# Fitting an antibody to a helix-turn-helix regulator

How can one antibody hold both an oily surface and a string of negative charges? This site, on a helix-turn-helix transcriptional regulator from Actinomycetes, sets leucine-bearing helices beside a stretch rich in aspartate and glutamate. The first calls for close packing, while the second needs polar partners to replace the water it gives up.

Target sequence: MSRLLAMIDEYRDAHGQPSDASIARAIGIAPQTLNSWRKRGMRKLPNQETLRELARFLKRSEADVLYAAGVDTGYIIETEADPAADAAEAG

Starting antibody: VH: QVQLQQSGPDVVRPGVSVKISCKGSGYNFTKYDLHWVKQSHAKSLEWIGVIDPSKGETKYNQKFKGKAAITVDKSSSTAYLELARLTSEDSAIYYCASSYNKGVLYYWGQGTSVTVSS VL: DIVLTQSPATLSVTPGDSVSLSCRASQTVSFTLHWYQQKSHESPRLLIKYALLPQSGIPSRFSGSGSGTDFTLSINSVETEDFGMYFCQQGFNDPLTFGAGTKLELK

Co-folded model of the target and the binder:
Amino acid sequence: MSRLLAMIDEYRDAHGQPSDASIARAIGIAPQTLNSWRKRGMRKLPNQETLRELARFLKRSEADVLYAAGVDTGYIIETEADPAADAAEAG
Amino acid sequence: QVQLQQSGPDVVRPGVSVKISCKGSGYNFTKYDLHWVKQSHAKSLEWIGVIDPSKGETKYNQKFKGKAAITVDKSSSTAYLELARLTSEDSAIYYCASSYNKGVLYYWGQGTSVTVSS
Amino acid sequence: DIVLTQSPATLSVTPGDSVSLSCRASQTVSFTLHWYQQKSHESPRLLIKYALLPQSGIPSRFSGSGSGTDFTLSINSVETEDFGMYFCQQGFNDPLTFGAGTKLELK
């Protein structure tokens, strides 16, 4: 399950189910880009402008959006990146 | 508690070698890359290289090839940095640091001072 | 090698001031730019990873911004324990490289 898509879906649920096409236009990406994210997953980390527009639109910090997209694309490896976090999880 | 404990300071003569240790505890030592970083008198930081403790595979900054050798003893959770043919330019503080990927240096050892004096 | 240029070299401030420290990369490093604090006689400490993400336990007054070639570390309302050196470091290409640092000192 994509973390970024979950953030988008949370927004949709809270705001009357706006369409993906309207969301894509609001954040400055082509509707087929968002559709591709849903069908095939995110293969590449979005650029800073896209992450900034997502943050603005979703009313979340740029850091939150980067983390979600970073984990989705494998740019950030959540469960094993910090030795302390991995040690606590093992326990 | 994640800890990287380094060996104590060394004062050595020019032309000899020194071997610095870095013992990891409080985490799965072989799962994380172990880096070495030099901090010289100008407070500048230079990356020396990295070892994957599980495979023993290393990568070096070209500047330190022939100067530095990084090894690991998995059974003691200890990495080593050996510096050869020391000159006064090798006088510095040497740090070990843990990372998983993308060069994020999560935890650092306390540093080991090496002084090369004639 | 990717050169990281930090500016200014020294910032002299009074506690309570807000400051911005700059790091510019000679080529893109995407978001793979990390910030470290080094206080006198201590080892470096990770503050911000991936340009934007605070490490666990870092005070909220520290934040990072930027991507590509231009990066900023911001300290909102500097406290006395914040004085020391701040280094940026890229993890995008080998060899890993560091900036020369910015010294944050009491005015």
């Amino acid at each position: 399950m994509s973390r970024l898509l979950a953030m988008i879906d949370e927004y949709r649920d809270a705001h009357g189910q706006p369409s993906d096409a309207s969301i894509a236009r609001a954040i400055g990406i082509a509707p087929q880009t968002l559709n591709s994210w849903r069908k095939r997953g995110m293969r590449k980390l979005p650029n800073q402008e896209t992450l900034r527009e997502l943050a603005r639109f979703l009313k979340r910090s740029e850091a939150d959006v980067l983390y979600a997209a970073g984990v989705d694309t494998g740019y950030i490896i959540e469960t094993e990146a910090d030795p302390a976090a991995d040690a606590a999880e093992a326990g | 508690q994640v800890q990287l404990q380094q060996s104590g300071p060394d004062v050595v003569r020019p032309g000899v070698s020194v071997k610095i240790s870095c013992k990891g505890s409080g985490y799965n030592f072989t799962k994380y890359d172990l880096h070495w970083v030099k901090q010289s008198h100008a407070k500048s930081l230079e990356w020396i290289g990295v070892i994957d403790p599980s495979k023993g595979e290393t990568k070096y900054n070209q500047k330190f090839k022939g100067k530095a050798a990084i090894t690991v003893d998995k059974s003691s959770s200890t990495a080593y940095l050996e510096l050869a043919r020391l000159t006064s330019e090798d006088s510095a503080i040497y740090y070990c640091a843990s990372s998983y990927n993308k060069g994020v240096l999560y935890y650092w050892g306390q540093g080991t001072s090496v002084t090369v004096s004639s | 090698d990717i050169v990281l240029t930090q500016s200014p070299a020294t910032l002299s401030v009074t506690p309570g001031d807000s400051v911005s420290l700059s790091c510019r990369a000679s080529q893109t490093v995407s978001f793979t730019l990390h910030w470290y604090q080094q206080k006198s006689h201590e080892s470096p400490r990770l503050l911000i990873k991936y340009a934007l993400l605070p490490q666990s336990g870092i005070p909220s007054r520290f934040s990072g911004s930027g991507s590509g070639t231009d990066f900023t570390l911001s300290i909102n309302s500097v406290e006395t324990e914040d004085f020391g050196m701040y280094f940026c470091q890229q993890g995008f290409n080998d060899p890993l490289t560091f900036g020369a640092g910015t010294k944050l000192e009491l005015k």

All structures and outcomes here are computed rather than measured, so real binding may differ. H: and L: mark the antibody's heavy and light chains, numbered sequentially, and unprefixed residues belong to the target. Each mutant is built on and compared with the reference, the best design so far.

## 1. H:Tyr32 to Phe and L:Tyr50 to Glu

H:Tyr32, in CDR-H1, packs along the acidic stretch and hydrogen-bonds to Asp86 and the Glu80 backbone. L:Tyr50, in CDR-L2, rests on Tyr75 and Ile76. What happens when both change?

Result: Predicted binding is much weaker, with no reliable pose. Either the lost hydroxyl or a charge against nonpolar side chains could be responsible.

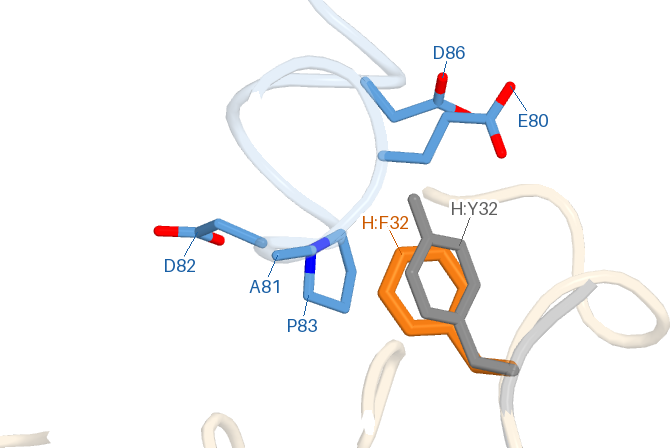
H:Tyr32 to Phe, overlaid on the reference pose near Glu80 and Asp86, with the old side chain gray, the new one orange and target residues blue. Only one of the repeated predictions is pictured each time, with dashes for its possible hydrogen bonds; some don't hold up in repeat predictions, and the text doesn't count them.

## 2. H:Lys102 to Met

This CDR-H3 lysine lies against Tyr75. Can an uncharged chain do the same job?

Result: Predicted binding is reduced. Methionine only grazes Tyr75, so lysine's reach or positive charge may suit the aromatic ring better.

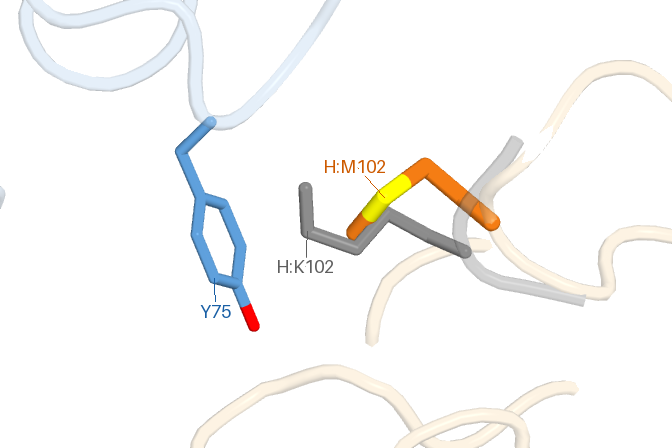
H:Lys102 to Met beside Tyr75.

## 3. L:Phe31 to Tyr

This CDR-L1 ring sits among Leu45, Gln48, Leu51, Leu66 and Tyr75, and its backbone hydrogen-bonds to Tyr75. What does adding a hydroxyl do?

Result: Predicted binding is improved, and this mutant becomes the reference. Tyrosine keeps those contacts and adds a hydrogen bond to Glu62, probably gaining a polar anchor at no cost in packing.

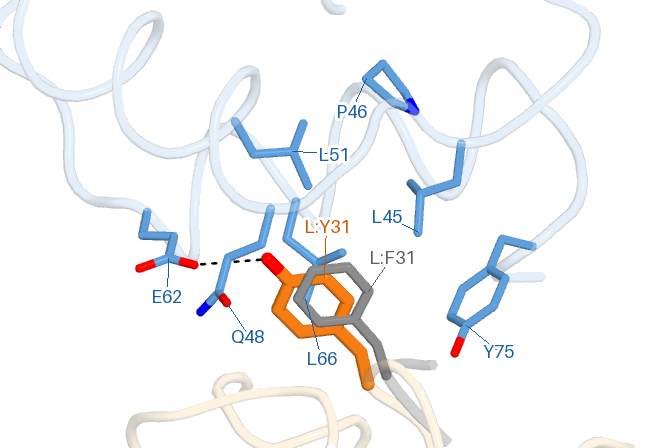
L:Phe31 to Tyr among Leu45, Leu51, Glu62, Leu66 and Tyr75.

## 4. H:Asn101 to Gln

This CDR-H3 asparagine touches Ile77. Does a longer amide matter?

Result: Predicted binding is essentially unchanged, and the reference stays. Glutamine also touches Ile77, apparently gaining nothing from its length.

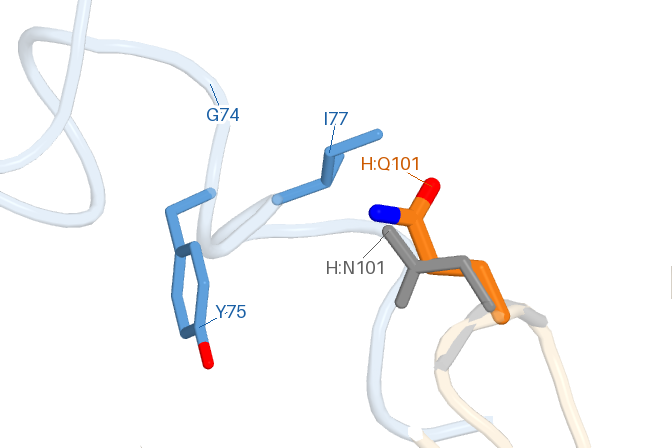
H:Asn101 to Gln near Tyr75 and Ile77.

## 5. H:Tyr32 to Asp and L:Gln55 to Glu

H:Tyr32 bonds to Glu80 and Asp86, while L:Gln55, in CDR-L2, brushes Asp82. How do acids fare here?

Result: The mutant underperforms badly in silico and has no dependable pose. Repulsion from the acidic stretch is plausible, though the lost ring may also matter.

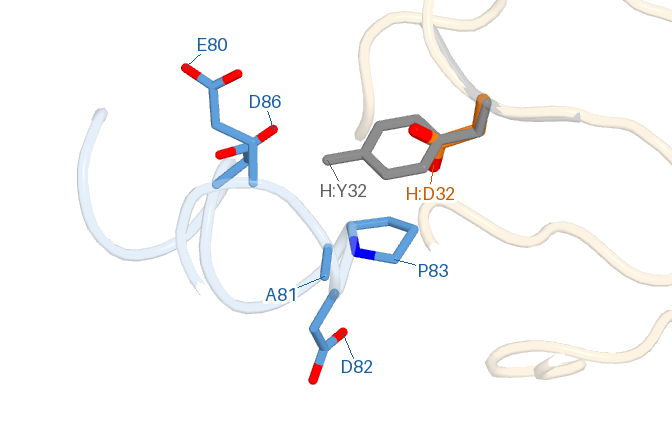
H:Tyr32 to Asp, overlaid on the reference pose near Glu80, Asp82 and Asp86.

## 6. L:Asn93 to Gly

This CDR-L3 residue has no lasting contact with the target. What follows from removing its side chain?

Result: Predicted binding stays about level, so the reference stands. Glycine makes no steady contact either.

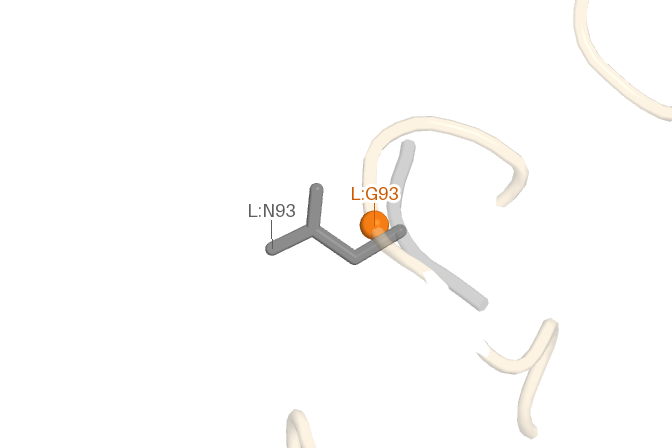
L:Asn93 to Gly, with no target residue close enough to draw.

## 7. H:Lys102 to Leu and H:Tyr107 to His

In CDR-H3, H:Lys102 meets Tyr75, while H:Tyr107 hydrogen-bonds to Asp82 and covers Pro83 and Ala84. Can shorter side chains stand in?

Result: The pair is predicted to destabilize the complex. Leucine loses Tyr75, histidine merely skims Ala88, and the pose shifts, taking H:Val2 and H:Tyr27 off Pro83. Either substitution could contribute.

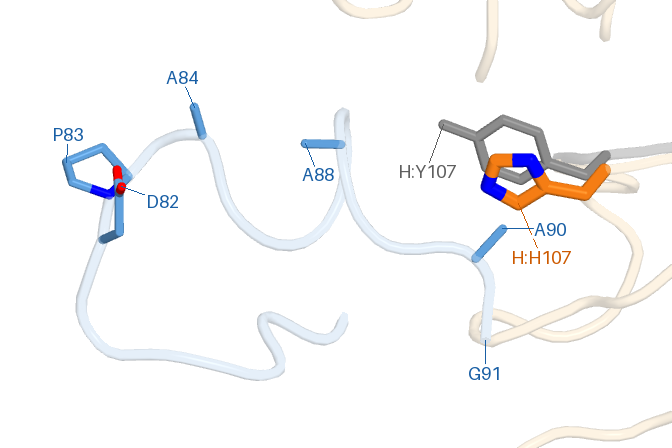
H:Tyr107 to His near Asp82, Pro83, Ala84 and Ala88.

## 8. H:Lys31 to Tyr and H:Tyr32 to Met

H:Lys31 forms salt bridges with Glu80 and Asp86, which H:Tyr32 also bonds to. What if CDR-H1 becomes more hydrophobic?

Result: Predicted binding is weaker. Neither new residue holds a contact, and the pose shifts, moving H:Tyr100 from Ile77 to Thr79. The lost polar interactions probably contribute.

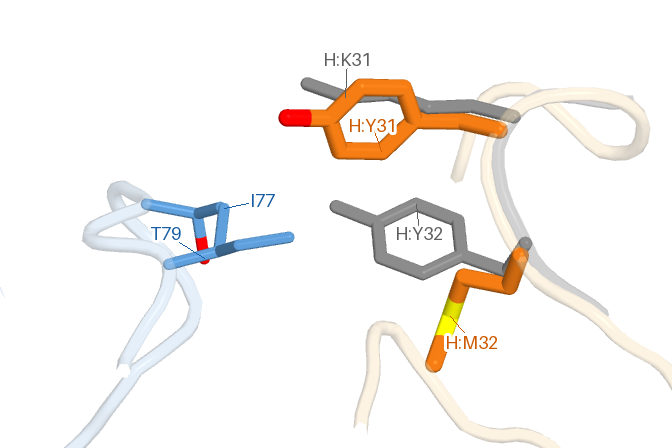
H:Lys31 to Tyr and H:Tyr32 to Met near Ile77 and Thr79, with the old binder overlaid on the new pose.

## 9. L:Thr32 to Ile

This CDR-L1 threonine hydrogen-bonds to Tyr75 through both backbone and side chain. Is another branched residue equivalent?

Result: Predicted binding is reduced. Isoleucine packs against Tyr75 but makes neither bond, suggesting that nonpolar contact cannot replace them.

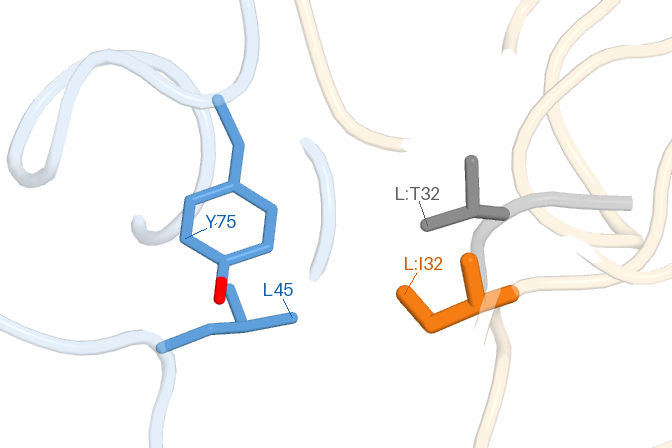
L:Thr32 to Ile near Leu45 and Tyr75.

## 10. L:Tyr31 to Pro

L:Tyr31 fills the leucine-lined pocket and bonds to Glu62 and Tyr75. How does proline's ring compare?

Result: Predicted binding is far weaker, and no trustworthy pose emerges. Proline lacks both the reach and a backbone NH, and it may distort the loop.

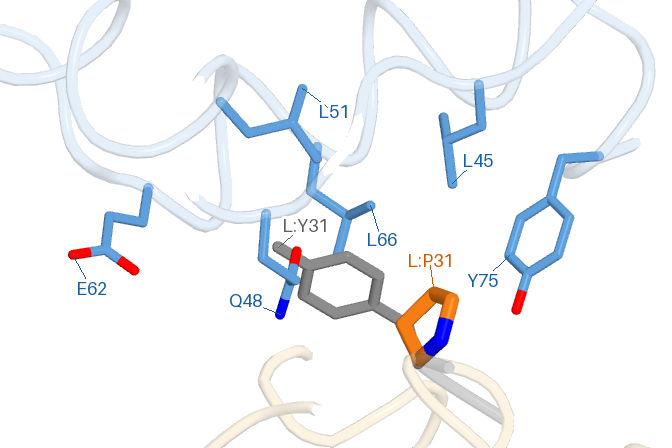
L:Tyr31 to Pro near Leu51, Glu62, Leu66 and Tyr75.

## 11. L:Tyr31 to Leu and L:Asp94 to Asn

L:Tyr31 reaches across the pocket to Glu62, whereas L:Asp94, in CDR-L3, has no steady partner. Is an aliphatic filling enough?

Result: This mutant strongly underperforms in silico. Leucine keeps Leu45, Leu66 and Tyr75 but loses Gln48, Leu51 and Glu62, and L:Asn94 stays out of contact. An underfilled pocket is the likelier cause, though it is not tested alone.

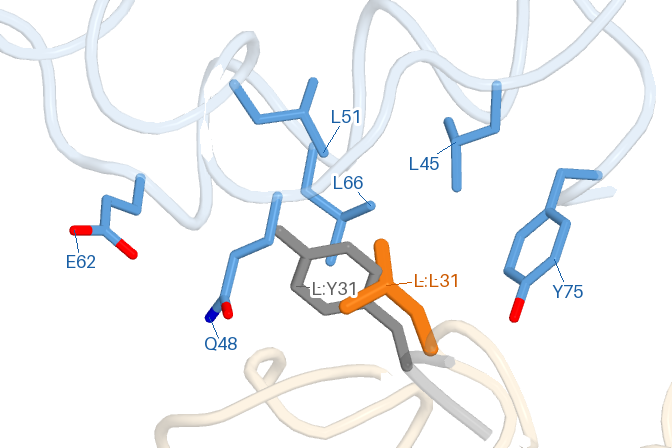
L:Tyr31 to Leu near Gln48, Leu51, Glu62 and Leu66.

## 12. H:Tyr107 to Gly and L:Tyr50 to Glu

H:Tyr107 contacts Asp82, Pro83 and Ala84, and L:Tyr50 contacts Tyr75 and Ile76. What do the two rings contribute?

Result: Predicted binding is sharply reduced, leaving the pose uncertain. L:Glu50 accompanies a large loss as in mutant 1, which makes it a suspect without isolating it.

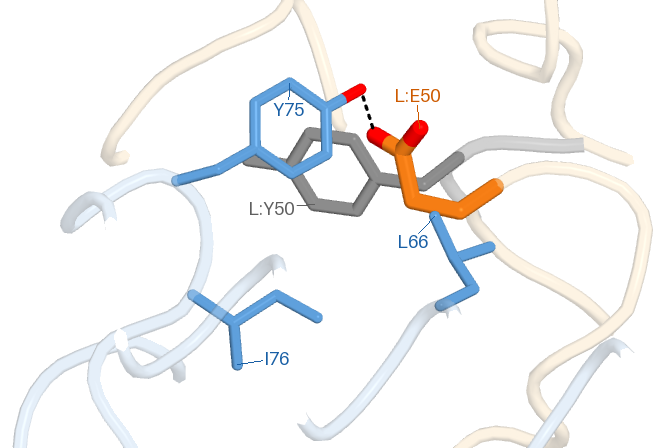
L:Tyr50 to Glu near Leu66, Tyr75 and Ile76.

## 13. L:Ser30 to Glu

This CDR-L1 serine hydrogen-bonds to Tyr75. What does a longer, charged side chain bring?

Result: Predicted binding is stronger, giving a new reference. Glutamate packs on Tyr75 in place of the bond, and H:Asn101 gains a hydrogen bond to the Tyr75 backbone. A closer fit around that residue may explain the gain.

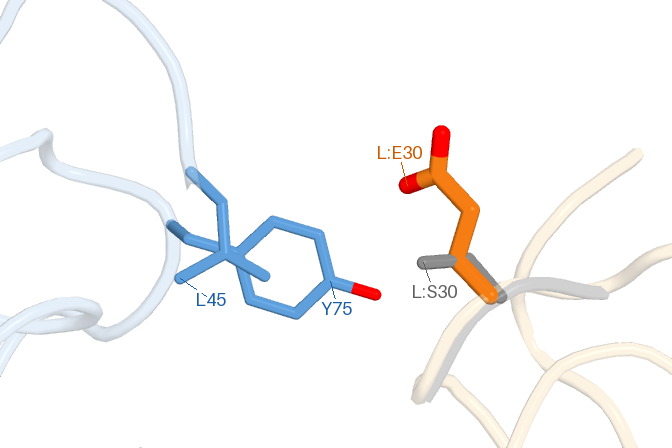
L:Ser30 to Glu near Leu45 and Tyr75.

## 14. H:Tyr100 to Lys

This CDR-H3 tyrosine packs on Ile77 and Glu80 and hydrogen-bonds to the latter. How does a positive charge compare?

Result: Predicted binding is about the same, and the reference is kept. Lysine touches Ala81 instead, while H:Lys102 gains a bond to the Tyr75 backbone, perhaps offsetting the losses.

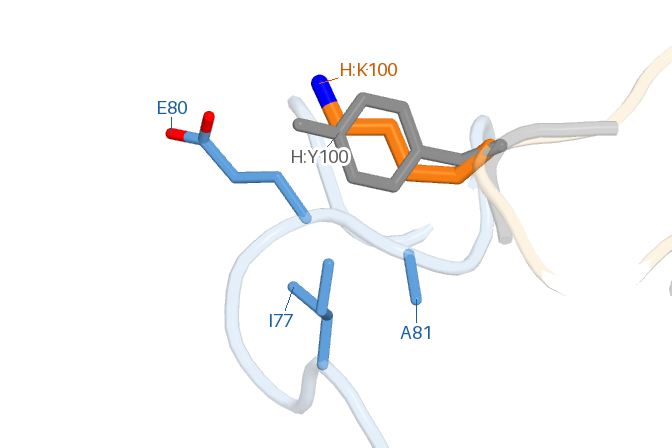
H:Tyr100 to Lys near Ile77, Glu80 and Ala81.

## 15. L:Leu52 to Asn

This CDR-L2 leucine lies on a helix, against Glu62, Ala63 and Leu66. Does a polar residue of similar size fit?

Result: The substitution is predicted to destabilize the complex greatly. Asparagine retains only Ala63, and the bonds from L:Tyr31 to Glu62 and H:Asn101 to Tyr75 disappear. Leucine's packing may help seat these other contacts.

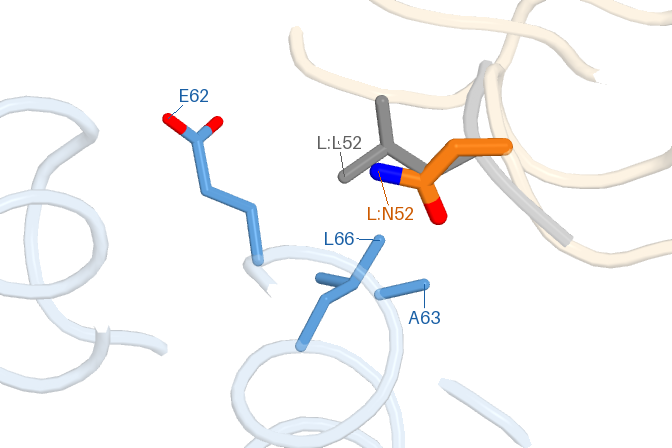
L:Leu52 to Asn near Glu62, Ala63 and Leu66.

## 16. H:Lys31 to Glu and L:Leu52 to Trp

H:Lys31 pairs with Asp86, and L:Leu52 covers Glu62, Ala63 and Leu66. What do a charge reversal and extra bulk do together?

Result: Predicted binding is weaker. The salt bridge goes, tryptophan trades Ala63 for Gln48 and Leu51, and the pose shifts. Repulsion, crowding or both may be at work.

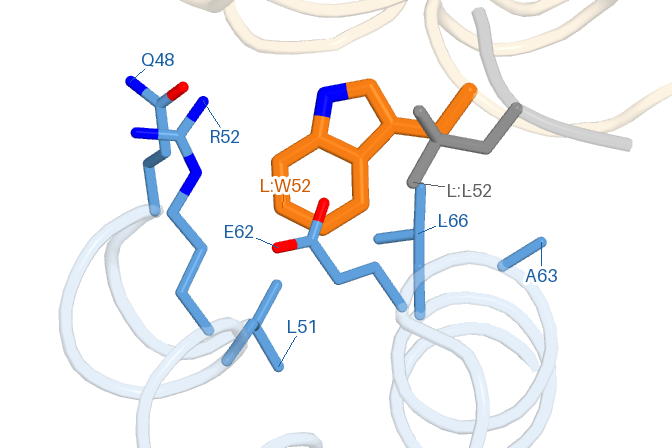
L:Leu52 to Trp near Gln48, Leu51, Glu62 and Leu66.

## 17. H:Gly26 to Ile and L:Tyr31 to Asp

H:Gly26, in CDR-H1, only just meets Ala87, while L:Tyr31 occupies the pocket. How are a branched chain and a short acid received?

Result: Predicted binding is greatly reduced, with no convincing pose. Aspartate would bury a charge among leucines near Glu62, although replacing the flexible glycine could also hurt.

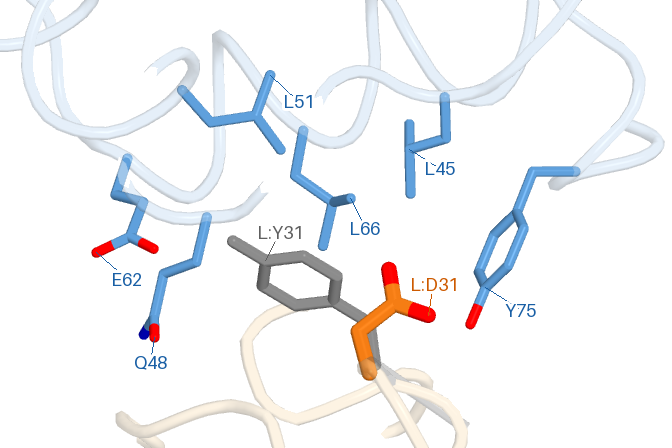
L:Tyr31 to Asp, overlaid on the reference pose near Leu51, Glu62 and Leu66.

## 18. H:Tyr106 to Arg and L:Tyr50 to Phe

H:Tyr106, in CDR-H3, packs on Ala81, Asp82 and Pro83 and bonds to the Ala81 backbone. L:Tyr50 rests on Tyr75 and Ile76. What happens when one loses its ring and the other its hydroxyl?

Result: The mutant outperforms the reference in silico and replaces it. Phenylalanine keeps both contacts, arginine makes no steady one, and H:Asn101 gains a bond to the Ile77 backbone. H:Lys31 loses its salt bridge and H:Tyr32 leaves Pro83. The contacts do not clearly explain the gain, and neither substitution can be credited alone.

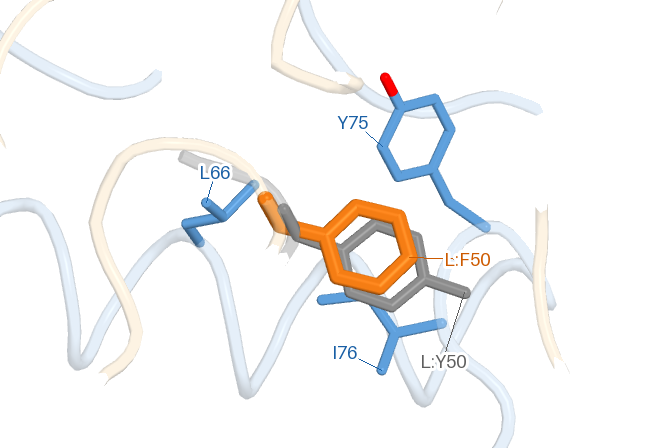
L:Tyr50 to Phe near Leu66, Tyr75 and Ile76.

## What this target wants

Mutant 18 is the best design overall, carrying L:Ser30 to Glu, L:Phe31 to Tyr, L:Tyr50 to Phe and H:Tyr106 to Arg. Its predicted binding is far stronger than the starting antibody's, and its interface is modelled with confidence.

Final sequence: VH: QVQLQQSGPDVVRPGVSVKISCKGSGYNFTKYDLHWVKQSHAKSLEWIGVIDPSKGETKYNQKFKGKAAITVDKSSSTAYLELARLTSEDSAIYYCASSYNKGVLRYWGQGTSVTVSS VL: DIVLTQSPATLSVTPGDSVSLSCRASQTVEYTLHWYQQKSHESPRLLIKFALLPQSGIPSRFSGSGSGTDFTLSINSVETEDFGMYFCQQGFNDPLTFGAGTKLELK

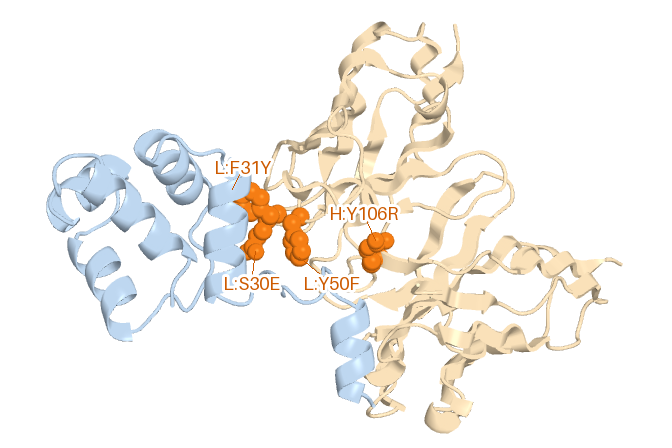
The final complex, with the target pale blue, the antibody pale orange and the changed side chains as orange spheres.

The predictions favor an interface centered on Tyr75 and the neighboring helices. L:31 needs an aromatic ring among the leucines, preferably tyrosine to reach Glu62. Around Tyr75, they favor glutamate at L:30, a hydrogen-bonding threonine at L:32, a ring at L:50 and lysine at H:102. Leucine suits L:52, with L:Leu53 beside it on Ala63 and Tyr67, while H:Asn101 holds Ile77 and the framework residue L:Ser67 bonds to Gln48.

The predictions argue against small or charged residues at L:31, a polar amide at L:52, and purely hydrophobic replacements at L:32 or H:102. Acids at L:50 or facing the acidic stretch also look unfavorable, though they appear only in paired substitutions. Of the segment from Glu80 to Asp86, the best design steadily touches only Pro83, through H:Val2, so the modelled grip rests mainly on the pocket and the Tyr75 loop.